# Nanobody substitutions against a twin-arginine translocation pathway signal protein

The target is a protein annotated as a twin-arginine translocation pathway signal, and the sequence may be one domain of it. Its binding site is mostly helical, with aromatic and aliphatic side chains set among many acidic ones.

Target sequence: MTNQITRRTILAAAPALACGPSVSMAAPHDPLPAWFEEWKKLQHGVDNEDLEYEDCAATLLDLEEKICTTPPATRLGAIAQLEYAMDDFGDYLFGNIWKDHDRKLFANLLTGLKAGV

Starting nanobody: QVQLVESGGGLVQAGGSLTLSCVASGRNFVPKFMGWFRQAPGKEREFVAAIAWSSGFTNYADSVKGRFTISRDDAKNTVYLQMNSLKPEETAVYYCAALVSYKDVSDPSNYLYWGQGTQVTVSS

Predicted complex (target, then binder):
Amino acid sequence: MTNQITRRTILAAAPALACGPSVSMAAPHDPLPAWFEEWKKLQHGVDNEDLEYEDCAATLLDLEEKICTTPPATRLGAIAQLEYAMDDFGDYLFGNIWKDHDRKLFANLLTGLKAGV
Amino acid sequence: QVQLVESGGGLVQAGGSLTLSCVASGRNFVPKFMGWFRQAPGKEREFVAAIAWSSGFTNYADSVKGRFTISRDDAKNTVYLQMNSLKPEETAVYYCAALVSYKDVSDPSNYLYWGQGTQVTVSS
């Protein structure tokens, strides 16, 4: 209960959500999870050849910019950014550190964040 | 519609040089990487080189390092492959390809856009 005020007072100006979405209790609105889900849908559609890249490119590039440059307002937003980075360019972030400690550290961090520790 | 068009192939003697070009066209076409692959008769398509479009960072197959150079001209939407000290075993159809995600540049299955290919023949 003592941390609820801080979470509620950190409300970001988020895009208007569709009527009826559930808002996480005590969490401010954060567009990052929705941006990552849209990015995944479009990127998978392009990868599976269900969508043409030239039809999605402007939207993909805009989502990538926003995800990379917007500070998260919530733990779920931070999780979304980390998952995006690992999914989009993780193979270029990791792989040059002894015993794969870079990849292991970030995987453990993501597990902890998802568990709420 | 995205199109990749290779040119510059032909017949060259062993030890010679050749420059391939690939012109990319299409609305909103901003790939993450451009790559060159080659396929000799009866063989699988193999990675030759790739360039990261925005940074210019390059990757080469071990067999061509020091002899081949990939480069780009952003203003012309063109990628080049300069091939020096050519060997007869490098006779193949050379393909330009575009990768629109940050996946392994050496894996042809990650590339969704391909040119028609240009024949390179290296005579002994």

All structures are predictions, and every binding outcome is computed from them rather than measured. Numbering is sequential along each chain and follows no antibody scheme. Every substitution is in the nanobody, and each mutant is compared with its parent, the best design so far.

## Ser101→Asn/Val105→Phe

Q: In CDR3, Ser101 only grazes target Gln43 and Asp47, as Val105 does target Tyr92. What does Ser101→Asn/Val105→Phe do?

A: Predicted affinity is higher, and this mutant becomes the parent. Asn101 hydrogen-bonds to Asp47, and Phe105 rests against Tyr92. The longer side chains probably close small gaps, though either could account for the gain.

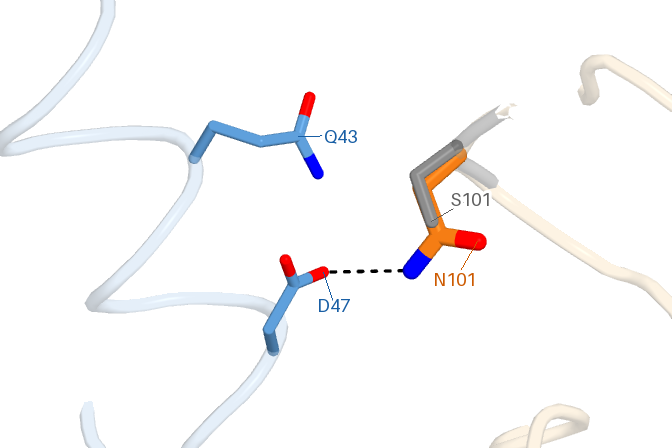
Ser101→Asn, with the old side chain gray, the new one orange, and target Gln43 and Asp47 blue. The close-ups each come from a single predicted structure, whose polar contacts are dashed; the text goes by what most predictions agree on, which may be fewer bonds.

## Val100→Phe/Tyr113→Arg

Q: CDR3 residues Val100 and Tyr113 lie against target Tyr53, and Tyr113 hydrogen-bonds to its backbone. How does Val100→Phe/Tyr113→Arg fare?

A: The modelled interaction gets stronger, so both substitutions are carried forward. Phe100 keeps the Tyr53 contact and a backbone hydrogen bond to target Gln43, while Arg113 forms salt bridges with target Glu52 and Glu54. Charge pairing and a broader aromatic surface may both contribute.

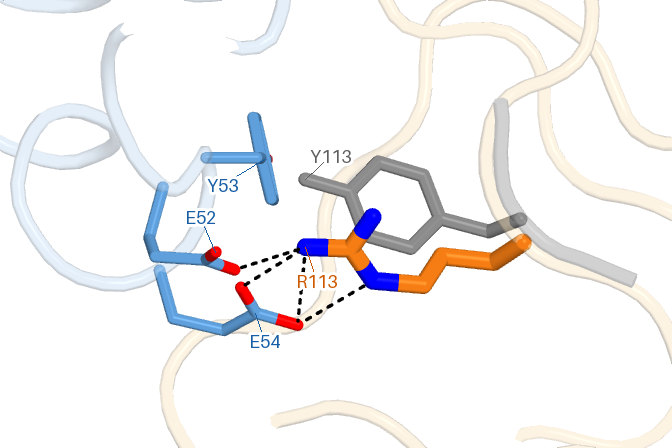
Tyr113→Arg beside target Glu52, Tyr53 and Glu54.

## Phe100→Leu/Arg113→Glu

Q: With Phe100 on target Tyr53 and Arg113 bridging the two glutamates, what follows from Phe100→Leu/Arg113→Glu?

A: Predicted affinity is far lower, and the parent stays. Leu100 still meets Tyr53, but Glu113 finds no lasting partner. Its negative charge is probably unwelcome beside target Glu52 and Glu54.

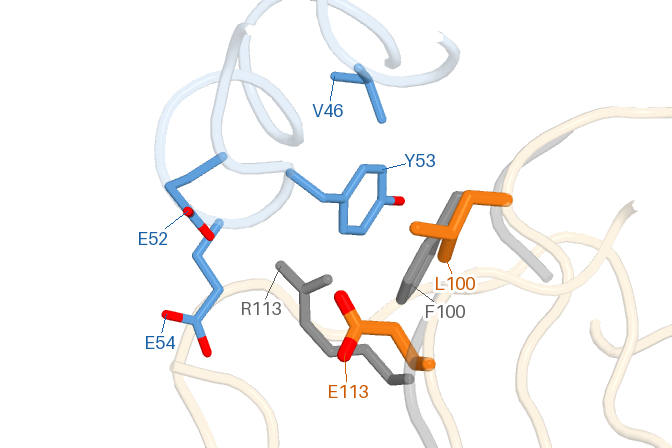
Phe100→Leu/Arg113→Glu with target Val46, Glu52, Tyr53 and Glu54.

## Asn101→His/Arg113→Asn

Q: Asn101 hydrogen-bonds to target Asp47, and Arg113 pairs with target Glu52 and Glu54. What about Asn101→His/Arg113→Asn?

A: The modelled interaction gets much weaker. His101 keeps the hydrogen bond and adds packing against target Gln43, Asp47 and Asp88, whereas Asn113 makes no stable contact. The missing salt bridges are the likelier cause.

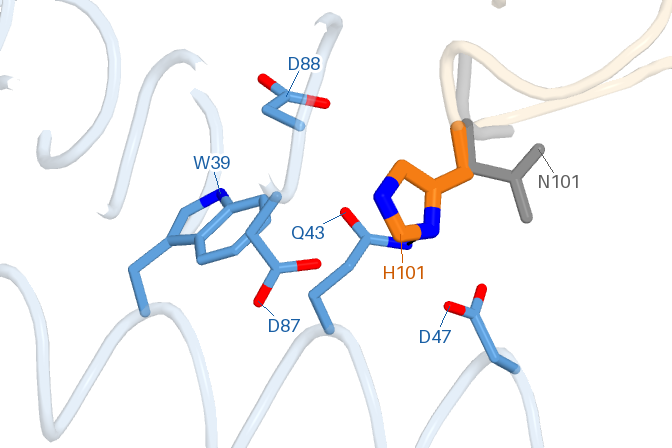
Asn101→His among target Gln43, Asp47 and Asp88.

## Arg27→Leu/Tyr102→Leu

Q: CDR1 Arg27 forms a salt bridge with target Asp55 and hydrogen-bonds to the target Glu54 backbone. CDR3 Tyr102 nestles against target Asp88, Phe89 and Tyr92. What does Arg27→Leu/Tyr102→Leu change?

A: This mutant has far lower predicted affinity. Leu27 only brushes Glu54, while Leu102 keeps the tyrosine's three neighbours. The loss may reflect the broken salt bridge, a poorer fit without the ring, or both.

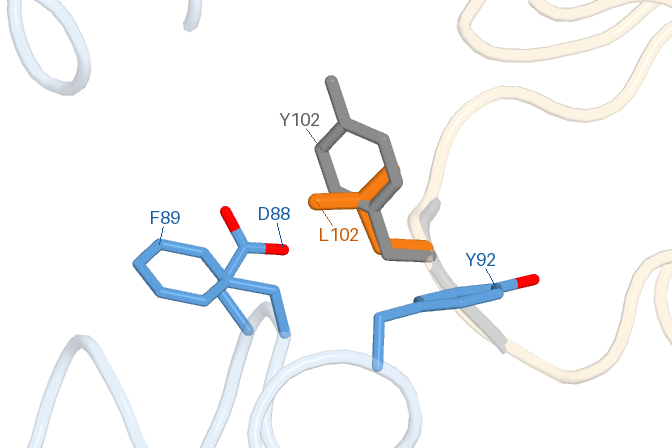
Tyr102→Leu beside target Asp88, Phe89 and Tyr92.

## Phe33→Leu/Tyr102→Asp

Q: CDR1 Phe33 touches target Tyr92, as does Tyr102, which also meets target Asp88 and Phe89. How does Phe33→Leu/Tyr102→Asp compare?

A: A much weaker modelled interaction results. Leu33 no longer holds Tyr92, and Asp102 loses both aromatic partners while sitting near target Glu64 and Asp88. Lost packing and charge repulsion probably combine.

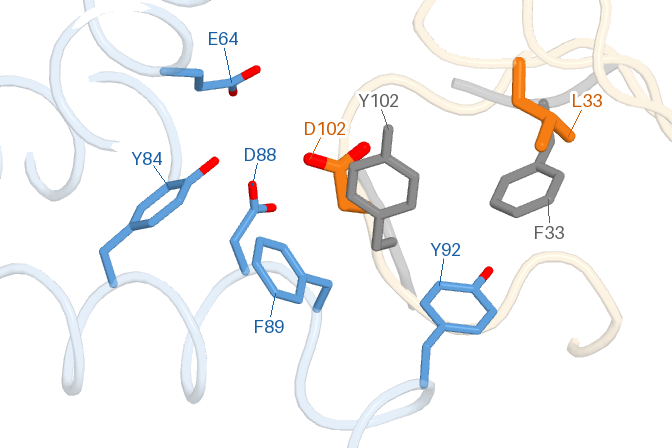
Phe33→Leu/Tyr102→Asp with target Glu64, Asp88, Phe89 and Tyr92.

## Phe100→Ser/Tyr102→Phe

Q: Phe100 leans on target Tyr53, and Tyr102 on target Asp88, Phe89 and Tyr92. What happens with Phe100→Ser/Tyr102→Phe?

A: Predicted affinity is much lower. Both positions retain their partners, so their contacts do not explain the drop. Serine may bury too little of Tyr53, or the Tyr102 hydroxyl may matter. Binder Arg27 also loses its hold on target Glu54.

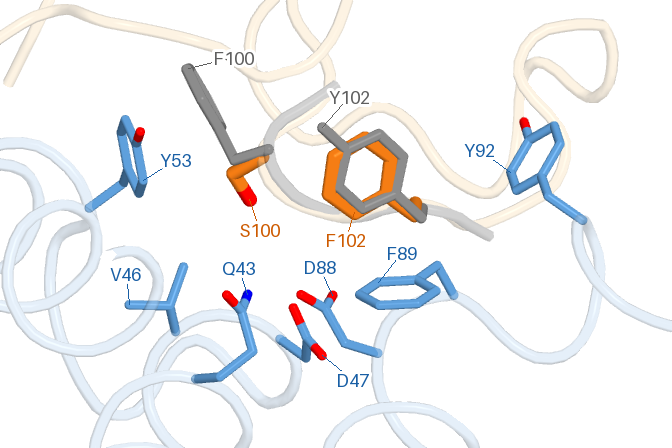
Phe100→Ser/Tyr102→Phe with target Gln43, Tyr53, Asp88, Phe89 and Tyr92.

## Leu112→Tyr/Arg113→Asn

Q: CDR3 Leu112 contacts target Val46 and Glu49, next to Arg113 and its salt bridges. What is the effect of Leu112→Tyr/Arg113→Asn?

A: The interaction is far weaker in the model. Tyr112 retains only Glu49, Asn113 has no steady partner, and binder Gln1 and Val2 lose packing against target Glu54. Removing the arginine is again a plausible cause, though the tyrosine may add to it.

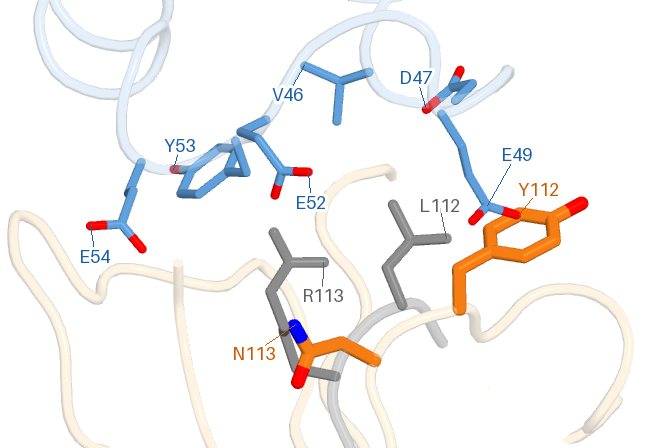
Leu112→Tyr/Arg113→Asn near target Val46, Glu49, Glu52 and Glu54.

## Asn101→Lys/Phe105→Thr

Q: Asn101 hydrogen-bonds to target Asp47, and Phe105 lies on target Tyr92. Where does Asn101→Lys/Phe105→Thr lead?

A: It leads to far lower predicted affinity. Lys101 gains a salt bridge to Asp47, but Thr105 scarcely reaches Tyr92. Binder Tyr102 also loses Tyr92, and Phe100 loses its backbone bond to target Gln43. These losses apparently outweigh the new charge pair.

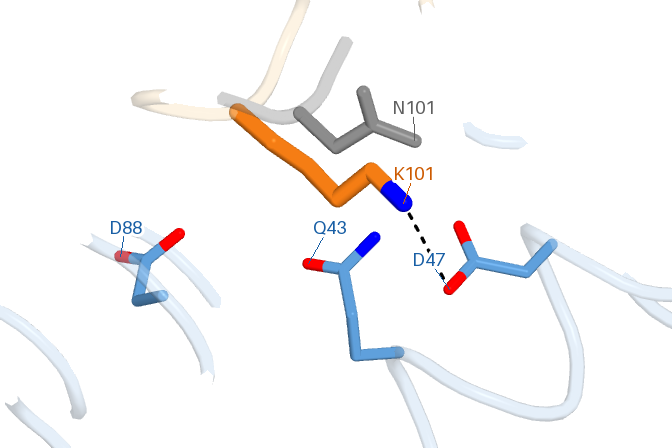
Asn101→Lys beside target Gln43, Asp47 and Asp88.

## Asn101→Arg/Arg113→His

Q: Given that Asn101 engages target Asp47, and Arg113 target Glu52 and Glu54, what does Asn101→Arg/Arg113→His do?

A: The modelled interaction weakens sharply. Arg101 forms salt bridges with target Asp47, Asp87 and Asp88, yet His113 makes no lasting contact, and Phe100 loses its bond to target Gln43. Positive charge at 101 seemingly cannot replace that at 113.

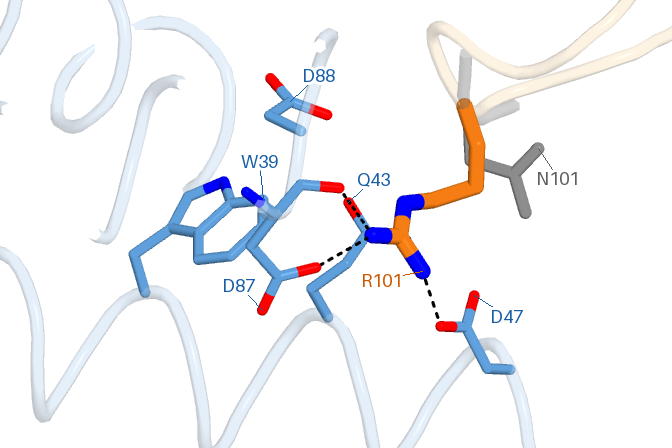
Asn101→Arg among target Gln43, Asp47, Asp87 and Asp88.

## Lys103→Tyr/Arg113→Ile

Q: CDR3 Lys103 hydrogen-bonds to the target Asp87 backbone and, through its own backbone, to target Tyr92. Arg113 holds the glutamate pair. How does Lys103→Tyr/Arg113→Ile fare?

A: Predicted affinity is far lower. The nanobody cannot be placed reliably, so its new contacts are unknown. Removing two positive charges that face an acidic surface is a plausible reason.

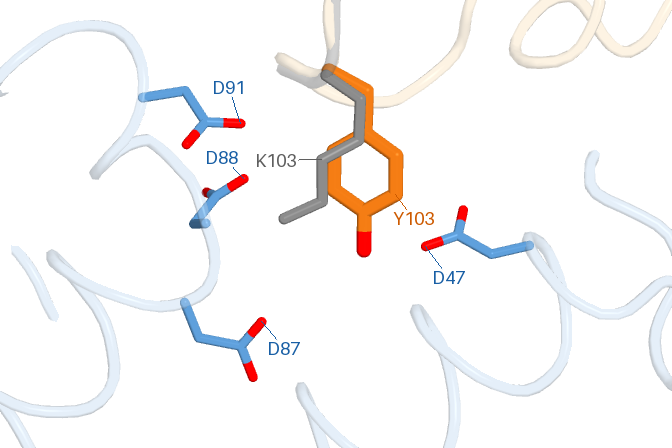
Lys103→Tyr laid onto the parent's pose, with target Asp47, Asp87, Asp88 and Asp91.

## Arg27→Glu/Phe100→Val

Q: Arg27 engages target Glu54 and Asp55, while Phe100 meets target Gln43 and Tyr53. What comes of Arg27→Glu/Phe100→Val?

A: The modelled interaction gets weaker. Glu27 has no stable contact, probably because the acidic pair repels it. Val100 still touches Tyr53 but lacks the backbone bond to Gln43.

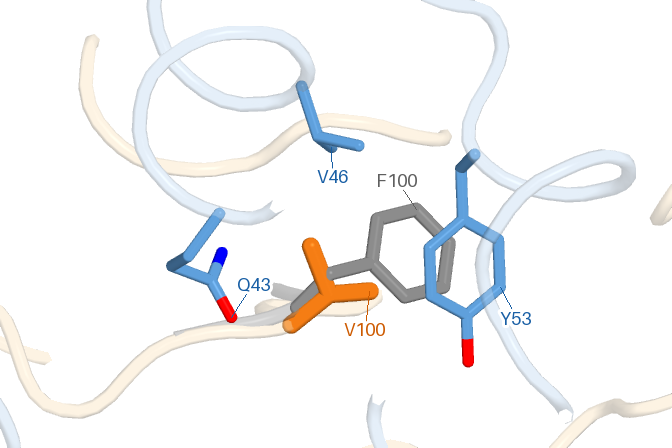
Phe100→Val with target Gln43, Val46 and Tyr53.

## Val30→Ile/Phe105→Tyr

Q: CDR1 Val30 touches target Leu61, and its backbone hydrogen-bonds to target Tyr53. Phe105 rests on target Tyr92. What about Val30→Ile/Phe105→Tyr?

A: Predicted affinity is essentially unchanged, and the parent is kept. Ile30 and Tyr105 reproduce the earlier contacts, probably because both substitutions are conservative.

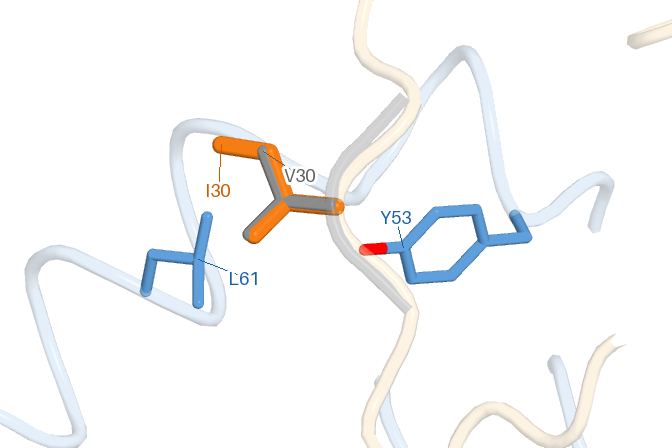
Val30→Ile beside target Tyr53 and Leu61.

## Val30→Phe/Ser54→Phe

Q: Val30 contacts target Tyr53 and Leu61, whereas the binder's CDR2 Ser54 has no steady partner. How does Val30→Phe/Ser54→Phe compare?

A: The modelled interaction gets stronger, making this mutant the parent. Phe30 keeps the valine's contacts, and Phe54 joins it against Leu61. The rings probably bury that hydrophobic patch more fully, though their contributions cannot be separated.

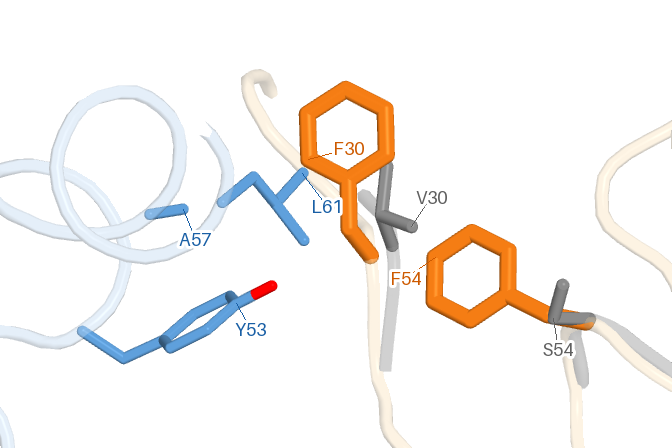
Val30→Phe/Ser54→Phe with target Tyr53, Ala57 and Leu61.

## Asp104→Gly/Leu112→Arg

Q: In CDR3, Asp104 skims target Tyr92, and Leu112 sits against target Val46 and Glu49. What does Asp104→Gly/Leu112→Arg change?

A: Predicted affinity is lower, so neither substitution is kept. Arg112 forms a salt bridge with Glu49 and hydrogen-bonds to the target Asp47 backbone, but gives up Val46. Gly104 makes no lasting contact. Lost hydrophobic packing or a more flexible loop could be responsible.

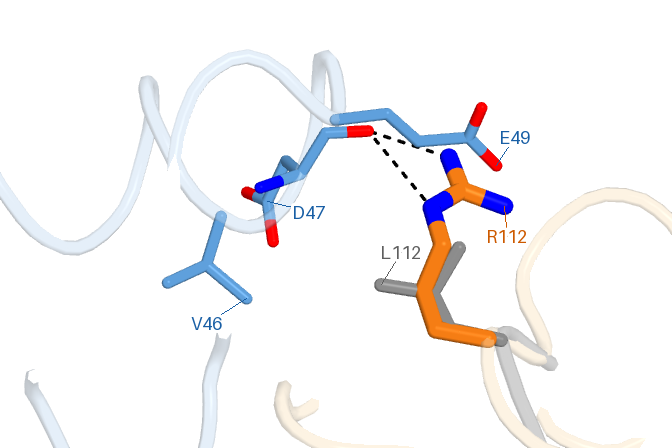
Leu112→Arg near target Val46, Asp47 and Glu49.

## The resulting design and what the target wants

The best design carries Val30→Phe/Ser54→Phe/Val100→Phe/Ser101→Asn/Val105→Phe/Tyr113→Arg, and its predicted affinity is far higher than the starting nanobody's.

Final sequence: QVQLVESGGGLVQAGGSLTLSCVASGRNFFPKFMGWFRQAPGKEREFVAAIAWFSGFTNYADSVKGRFTISRDDAKNTVYLQMNSLKPEETAVYYCAALFNYKDFSDPSNYLRWGQGTQVTVSS

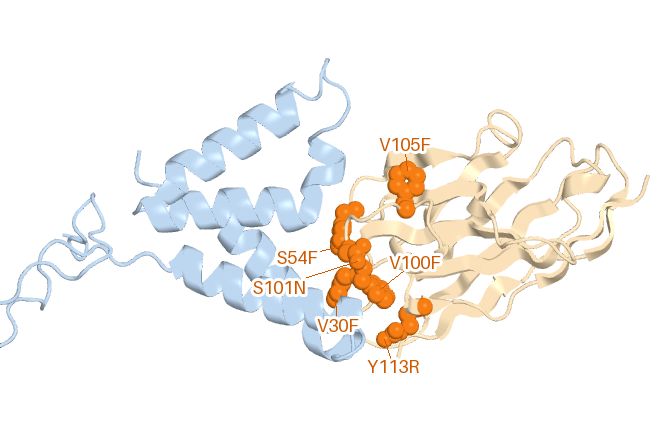
The final complex, with the target pale blue, the binder pale orange and side chains that differ from the start as orange spheres.

Because substitutions come in pairs, preferences at single positions are inferences. The predictions favor arginine at binder position 113, facing target Glu52 and Glu54, and at 27, facing target Glu54 and Asp55. They also favor aromatic side chains at 100 against target Tyr53, at 33, 102 and 105 around target Tyr92, and at 30 and 54 together over target Leu61. Asparagine suits position 101 beside target Asp47, and leucine suits 112 beside target Val46.

The predictions argue against replacing Arg113, shrinking the aromatic residues, or putting acidic side chains at binder positions 27, 102 or 113. Even on this acidic site, they do not favor a new salt bridge gained at the cost of existing packing or charge pairs.